Side-chain changes in an antibody Fv against YjbR

The target is the YjbR protein from Halogranum: MQYFTDASAGLREAFEREVLSWPDVSVQTTFGCPSYRVADARFAVLSDQGVSLTCLPDDERRSLAATHQLRPFVADGRAVASWTTVSVTPETVDSLLPAVRQGYEAARSV

The starting Fv, with its heavy chain (HC) and light chain (LC) each numbered sequentially: VH: QVQLQESGPGLVKPSQTLSLTCSFSGFSLSSLLQEVGWIRQPSGKGLEWLAHIVTKRNTFYNPSLKSRLTISKDTSKNQVSLKITSVTAADTAVYFCARKDFEIDVIDDWGQGTLVTVSS VL: DIQMTQSTSSLSASVGDRVTITCRASQDYKYDLSWYQQKPGKAVKLLIYYDNKLQSGVPSRFSGSGSGTDYTLTISSLQQEDFATYFCLQDVRNRLTFGQGTKLEIK

Folding the sequences together gives this model.
């Protein structure tokens, strides 16, 4: 089963509307999922599980946990524990964009 | 050090199934971070992507060839396999396996390739 | 449909020449582009990724440039070992699409 299917096309459209407007963001493919890089670092991955933040600083992850349920990304019954995954819809993804921005800024900083 | 080695039959008759194996050293297929694919090159022509595998059930195929392709992995043998059914002379090519590096999301390690000829 | 075009299939040059090889995407997909070197009997080698980032161990005479739809690989001073075939690649929505290749031959 692919981890990103047509079921998440609406989420991708809503997410990219904001995130692709940010300076120097490009798209890659990770496990068949759209993934987003700035500088030399991936900061987000989209899947049918939601949005995975792949380089979110620990203090920002703790802040996010106060308002969202955080999960690892799961592939073949195994967890990518370093990824912080939040289940969102096209209608709710905007609540997550501040945290996505923090991951982007962390990836952008050297 | 990552190394990939293709193994194939050399010669296959038309209408038969072509089976290829990629063996690895320097990394383990049991890791979730291992994306492996197959690319082919007919003589004097360009590279054509065939398939990619992440997990047993997470596979991707070139749509123009999808009905004839099956990619699979055997983590106990540290191998990835490709089958191509109903081969014709158009399937004569050098076949490469390659690994996508998780950190940069780009194919960076290739095998040396194995020639497969489809002939009567 | 997704296409990568290398309009020059063969290019003749001499050692010391500055060489440019071009690659054109059918549209701006926002995906990264990479460049590869192929020599007979050897494993294909990654040269450039993220459009312009030099892979570790690749000589600094190689560089990548461009964005959007038009990309260029440059070899600033051609060496004997640089005679090979060069391919661009994009992975767009789980389809890996290569350019047709440009064979660089000794003049």
């Amino acid at each position: 089963m692919q981890y990103f299917t047509d079921a998440s096309a609406g989420l991708r459209e809503a997410f990219e509307r904001e995130v692709l407007s940010w300076p120097d963001v490009s798209v890659q493919t990770t496990f068949g999922c759209p993934s987003y890089r700035v500088a030399d670092a991936r900061f987000a991955v989209l899947s049918d599980q939601g949005v995975s933040l792949t380089c979110l600083p620990d203090d920002e992850r703790r802040s996010l946990a106060a308002t969202h349920q955080l999960r690892p990304f799961v592939a073949d019954g195994r967890a990518v524990a370093s990824w912080t995954t939040v289940s969102v819809t096209p209608e709710t993804v905007d609540s997550l964009l501040p945290a996505v921005r923090q991951g982007y800024e962390a990836a952008r900083s050297v | 050090q990552v190394q990939l080695q293709e193994s194939g039959p050399g010669l296959v008759k038309p209408s038969q199934t072509l089976s290829l194996t990629c063996s690895f050293s320097g990394f383990s297929l049991s890791s979730l971070l291992q994306e492996v694919g197959w690319i082919r090159q007919p003589s004097g022509k360009g590279l054509e992507w065939l398939a990619h595998i992440v997990t047993k059930r997470n596979t991707f195929y070139n749509p123009s060839l999808k009905s004839r392709l099956t990619i699979s992995k055997d983590t106990s043998k540290n191998q990835v396999s490709l089958k191509i059914t109903s081969v014709t002379a158009a399937d004569t090519a050098v076949y490469f396996c390659a690994r996508k590096d998780f950190e940069i999301d780009v194919i960076d390690d290739w095998g040396q390739g194995t020639l497969v000829t489809v002939s009567s | 449909d997704i296409q990568m075009t290398q309009s020059t299939s063969s290019l003749s040059a001499s050692v010391g020449d500055r060489v440019t090889i071009t690659c054109r995407a059918s549209q701006d997909y926002k995906y990264d582009l990479s460049w590869y070197q192929q020599k007979p009997g050897k494993a294909v080698k990654l040269l450039i990724y993220y459009d312009n980032k030099l892979q570790s161990g690749v000589p600094s005479r190689f560089s990548g440039s461009g964005s959007g739809t038009d990309y260029t690989l440059t070899i600033s001073s051609l060496q004997q070992e640089d005679f090979a075939t060069y391919f661009c690649l994009q992975d767009v929505r789980n389809r890996l699409t290569f350019g047709q290749g440009t064979k660089l031959e000794i003049k």

All structures here are computed, and every verdict on binding is a prediction from a modelled interface, not a measurement.

The first mutant carries HC K100H, in CDR-H3, where the lysine hydrogen-bonds to the backbone of target Thr29. It is far inferior to the starting design by the score, and no reliable pose emerges. Histidine is shorter and usually uncharged, so it probably cannot reach and hold that backbone as lysine does.

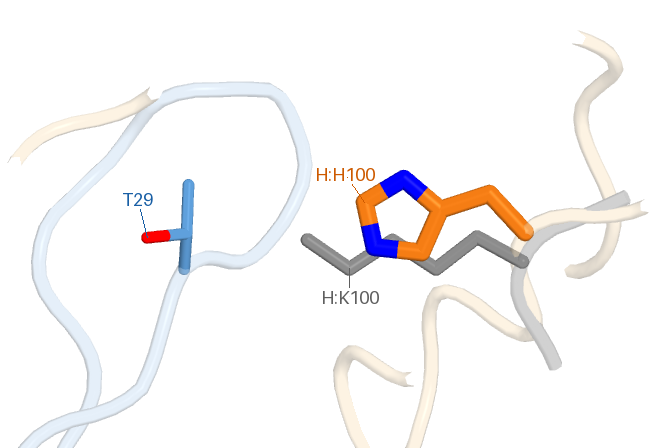
HC K100H overlaid on the earlier pose near target Thr29, with the old side chain gray, the new one orange and the target blue. Dashes in these pictures mark polar contacts in a single prediction; some don't hold up in repeat predictions, and the text doesn't count them.

HC L33F changes a CDR-H1 leucine that only grazes target Phe31. The modelled interface improves, and this mutant becomes the running best. The new phenylalanine packs against target Phe31 and Val80, suggesting that the larger ring fills hydrophobic space the leucine leaves open.

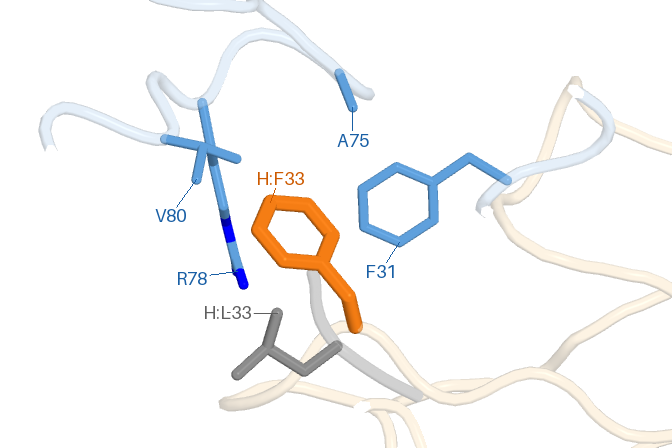
HC L33F with target Phe31, Ala75, Arg78 and Val80.

HC D105E lengthens a CDR-H3 aspartate that lies against target Gln28 and Thr30, hydrogen-bonds to Thr30 and forms a salt bridge with Arg42. The mutant is expected to be a weaker binder than the running best. Glutamate keeps both polar links and adds a hydrogen bond to target Ser35 and a salt bridge to Arg37, while its packing shifts from Thr30 to Arg42. The shorter acid may simply fit more snugly; extra polar contacts do not guarantee a gain.

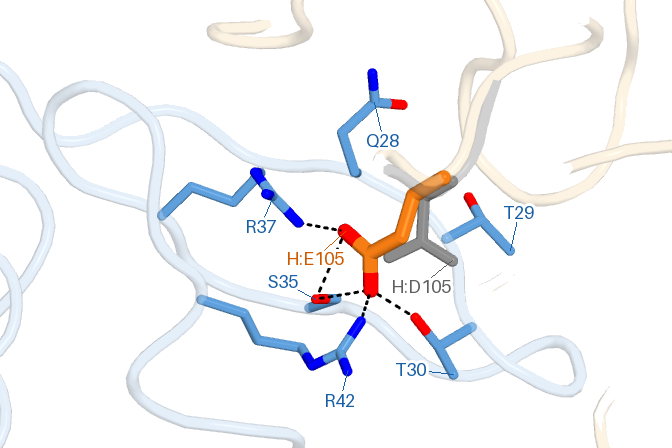
HC D105E with target Gln28, Thr30, Ser35, Arg37 and Arg42.

LC K30I alters a CDR-L1 residue whose backbone hydrogen-bonds to the backbone of target Val27, on a strand. The modelled interface deteriorates sharply, leaving no trustworthy pose. A main-chain bond does not itself explain a side-chain preference, but isoleucine, branched close to the backbone, might disturb the loop shape that the pairing needs.

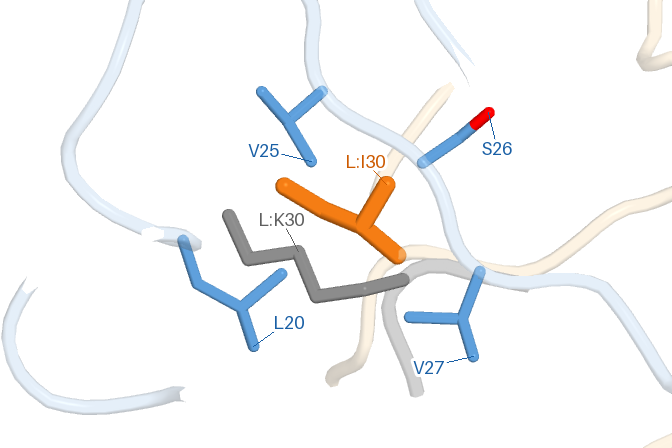
LC K30I overlaid on the earlier pose near target Leu20, Val25, Ser26 and Val27.

The next mutant combines HC T55I and HC T59P in CDR-H2. Thr55 rests against target Asp76, and the backbone of Thr59 hydrogen-bonds to target Gln2. By the score it is far inferior, and its placement is uncertain. Isoleucine puts a greasy group beside an acid, while proline lacks an amide hydrogen and restricts the backbone. Either could be responsible.

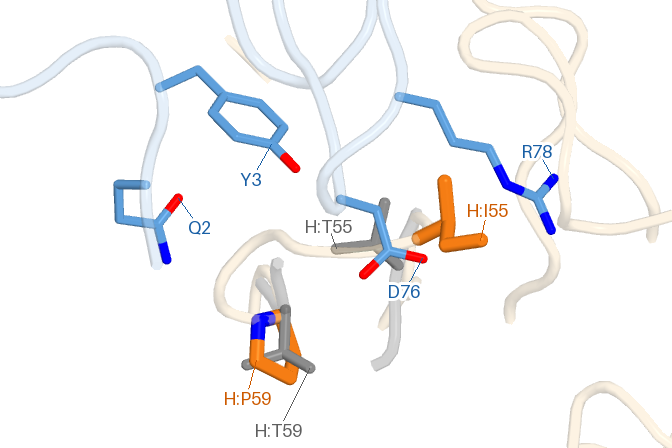
HC T55I and T59P overlaid on the earlier pose near target Gln2, Tyr3, Asp76 and Arg78.

HC T55H changes only the threonine beside target Asp76. A much weaker binder is expected. Histidine still touches Asp76, and it also packs against and hydrogen-bonds to target Tyr3, so lost contacts do not explain the result. Making room for the ring may strain the surrounding interface.

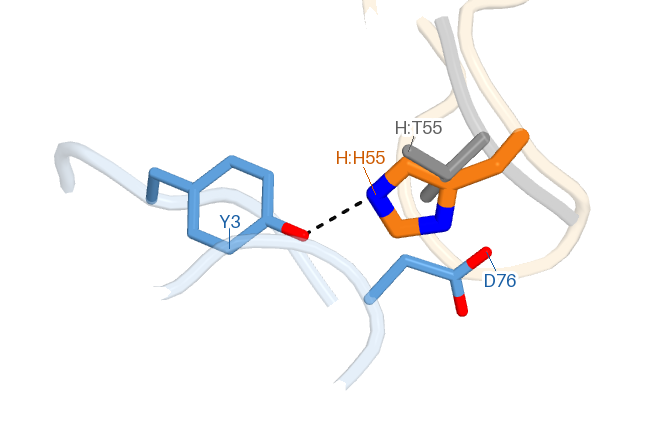
HC T55H with target Tyr3 and Asp76.

HC F102M and HC D105V come together in CDR-H3. Phe102 packs against target Phe31 and Trp83 and makes a backbone hydrogen bond to Arg42, while Asp105 engages target Gln28, Thr30 and Arg42. The modelled interface deteriorates greatly, with no dependable pose. The pair removes both an aromatic ring and a salt-bridging charge, and their separate costs cannot be read from this mutant.

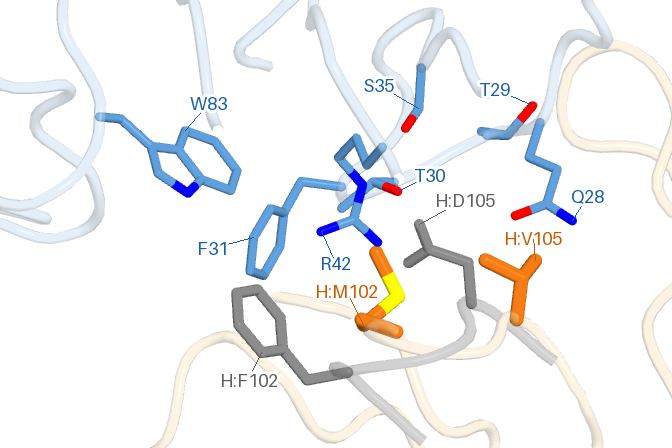
HC F102M and D105V with target Gln28, Thr30, Phe31, Arg42 and Trp83.

HC F102L replaces just the ring that lies against target Phe31 and Trp83. This mutant is far inferior by the score and cannot be placed with confidence. Leucine is also hydrophobic, so the site seems to need the size and flat face of an aromatic ring, which methionine lacks as well.

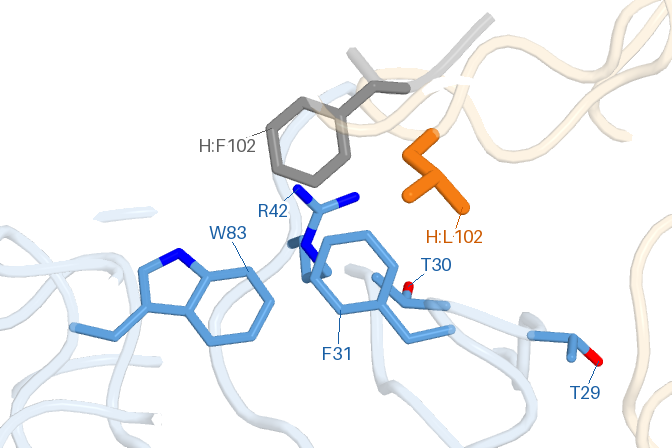
HC F102L overlaid on the earlier pose near target Thr30, Phe31, Arg42 and Trp83.

HC L32I in CDR-H1 is paired with LC N52S in CDR-L2. The leucine only brushes target Arg78, and the asparagine has no lasting target contact. The mutant is expected to be a stronger binder and becomes the running best, retaining HC Phe33. Ile32 lightly touches target Phe31, Ala75, Asp76, Arg78 and Val80, while Ser52 makes no persistent contact. A broader fit of the isoleucine is plausible, but neither change is tested alone.

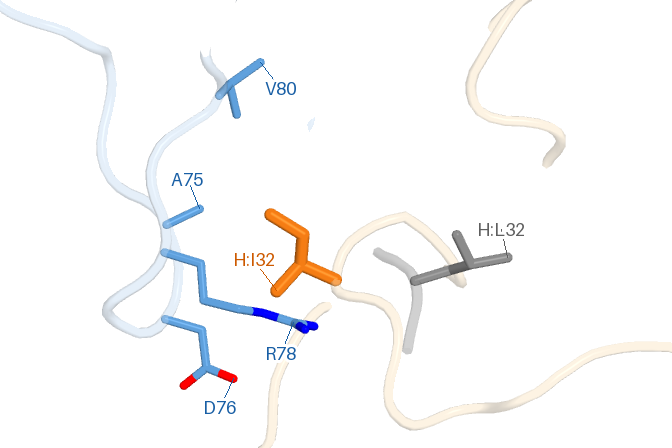
HC L32I, with the old binder overlaid on the new pose, near target Ala75, Asp76, Arg78 and Val80.

HC T55K puts a positive charge in place of the threonine that touches target Asp76. The modelled interface deteriorates severely. Lysine packs against Asp76 but forms no salt bridge with it. Isoleucine, histidine and lysine differ in chemistry yet are all larger than threonine, which suggests that space is limiting here.

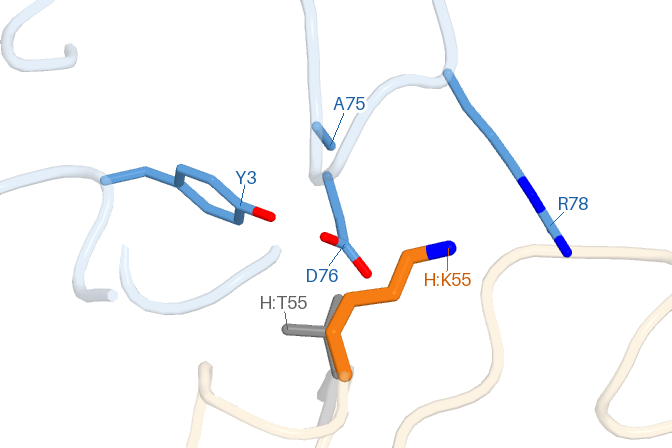
HC T55K with target Tyr3, Ala75, Asp76 and Arg78.

LC D91E extends a CDR-L3 aspartate that has a backbone hydrogen bond with target Thr29. The mutant is superior by the score and takes over as the running best. Glutamate packs against Thr29 in place of that bond, and its extra methylene may allow a closer fit. The same swap is unfavorable at HC 105, so even a conservative change depends on its site.

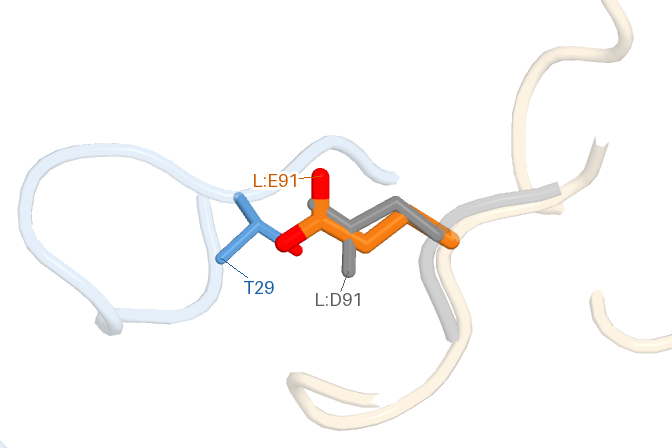
LC D91E with target Thr29.

LC L33V shortens a CDR-L1 leucine with no regular target contact. The score is essentially unchanged, and the running best stays. Valine makes no lasting contact either. Neighboring LC Asp32 loses its hydrogen bonds to target Val27 and Gln28, while the backbone of HC Ser30 gains one to target Arg78; these shifts may offset each other.

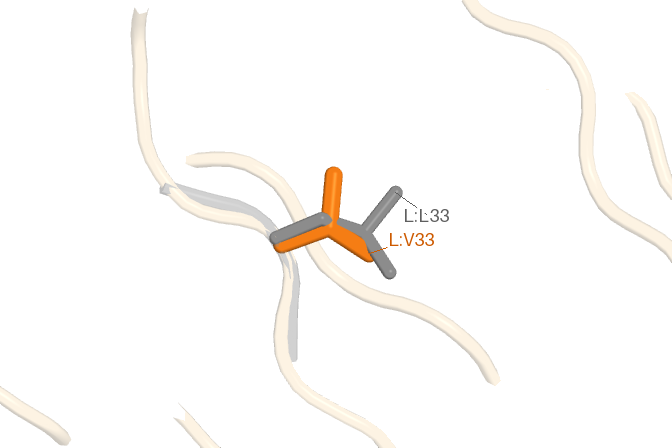
LC L33V, with no target residue near enough to draw.

HC S30A in CDR-H1 and LC D51N in CDR-L2 change two residues that lack stable target contacts. Predicted binding stays about the same, and neither is kept. The Ala30 backbone hydrogen-bonds to target Arg78, as serine's does in the previous mutant, and Asn51 grazes target Ser26. HC Asn58 trades a hydrogen bond to the backbone of target Phe31 for one to that of Met1. Both changed side chains appear peripheral.

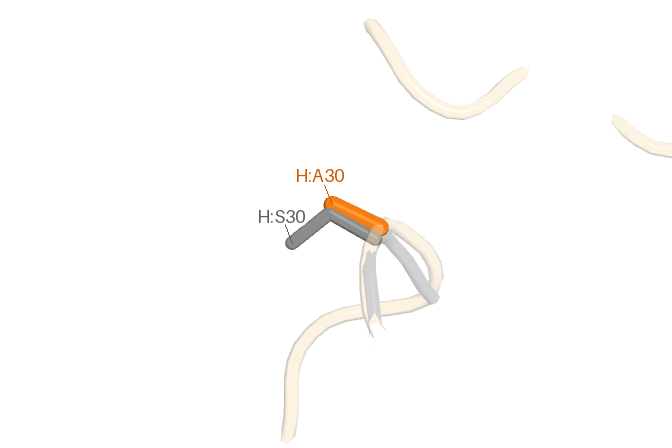
HC S30A, with no target residue close enough to show.

HC S30A is next combined with HC D101S, at a CDR-H3 aspartate that likewise has no consistent target contact. The modelled interface holds level, so the running best stands. Ala30 again bonds to target Arg78 through its backbone, and Ser101 stays disengaged. HC Asn58 makes the same trade, and HC Phe102 gains packing against target Arg42. Neither original side chain seems essential.

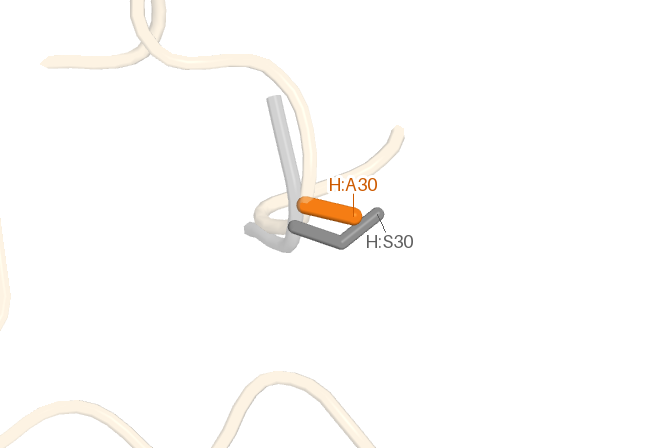
HC S30A, with no target residue within drawing range.

LC Y50Q replaces a CDR-L2 tyrosine that lies against target Arg37. The mutant is expected to be a far weaker binder, and the model settles on no convincing pose. An aromatic face can support an arginine through packing and cation–π attraction, which glutamine probably cannot replace.

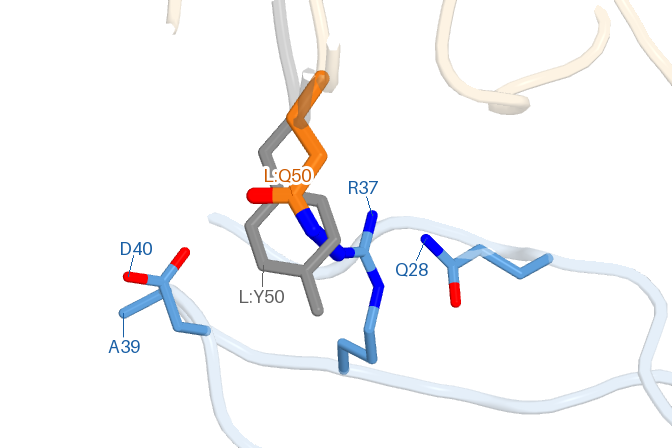
LC Y50Q with target Gln28, Arg37, Ala39 and Asp40.

HC N58Y and HC K100Y introduce tyrosines in CDR-H2 and CDR-H3. Asn58 touches target Met1 and Tyr3 and hydrogen-bonds to the backbone of Phe31, while Lys100 bonds to the backbone of target Thr29. The mutant is far inferior by the score, with no reliable pose. The rings may crowd these sites and break both bonds. The histidine result makes position 100 a suspect, but the effect at 58 is not isolated.

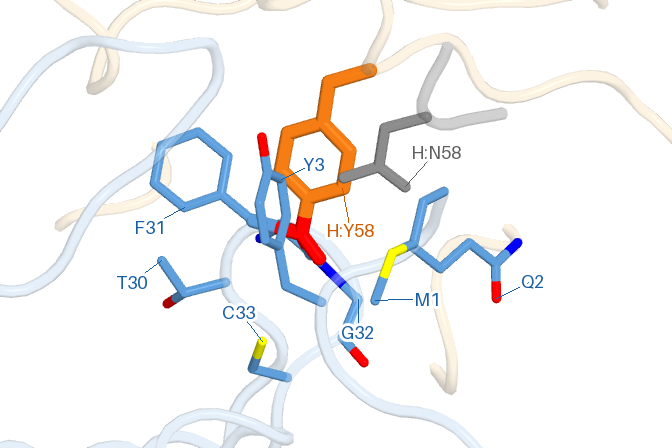
HC N58Y with target Met1, Gln2, Tyr3, Phe31 and Gly32.

The best design overall carries HC L32I, HC L33F, LC N52S and LC D91E. It has a confidently modelled interface and is expected to be a much stronger binder than the starting design.

Its sequence is: VH: QVQLQESGPGLVKPSQTLSLTCSFSGFSLSSIFQEVGWIRQPSGKGLEWLAHIVTKRNTFYNPSLKSRLTISKDTSKNQVSLKITSVTAADTAVYFCARKDFEIDVIDDWGQGTLVTVSS VL: DIQMTQSTSSLSASVGDRVTITCRASQDYKYDLSWYQQKPGKAVKLLIYYDSKLQSGVPSRFSGSGSGTDYTLTISSLQQEDFATYFCLQEVRNRLTFGQGTKLEIK

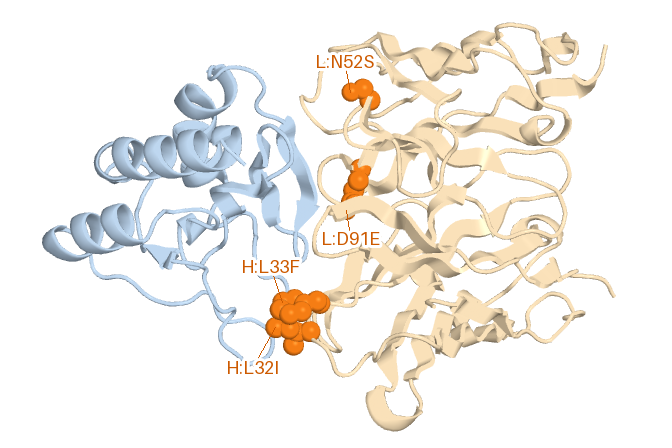
The whole final complex, with the target pale blue, the binder pale orange and the side chains that differ from the start as orange spheres.

The predictions favor a binder that follows the target from Ser26 to Gly32 and surrounds Phe31 with hydrophobic groups. They favor phenylalanine at HC 33 and HC 102, and tyrosine at LC 50 against target Arg37. Among polar positions, they prefer lysine at HC 100 and glutamate at LC 91 near target Thr29, the shorter aspartate at HC 105 for target Thr30 and Arg42, and a compact threonine at HC 55 beside target Asp76. Lysine is preferred to isoleucine at LC 30, whose backbone pairs with target Val27. HC Ile32 and LC Ser52 are supported only as a pair.

Other contacts persist without being tested individually: HC Glu35 and Asn58 bond to the backbone of target Phe31, HC residues 57 to 60 hold the target's N-terminus, and LC Asp32 and Lys53 form salt bridges with target Arg37 and Asp40, respectively. The predictions argue against enlarging HC 55, removing the aromatic rings at HC 102 or LC 50, putting a ring at HC 100, or choosing a side chain merely because it adds polar contacts.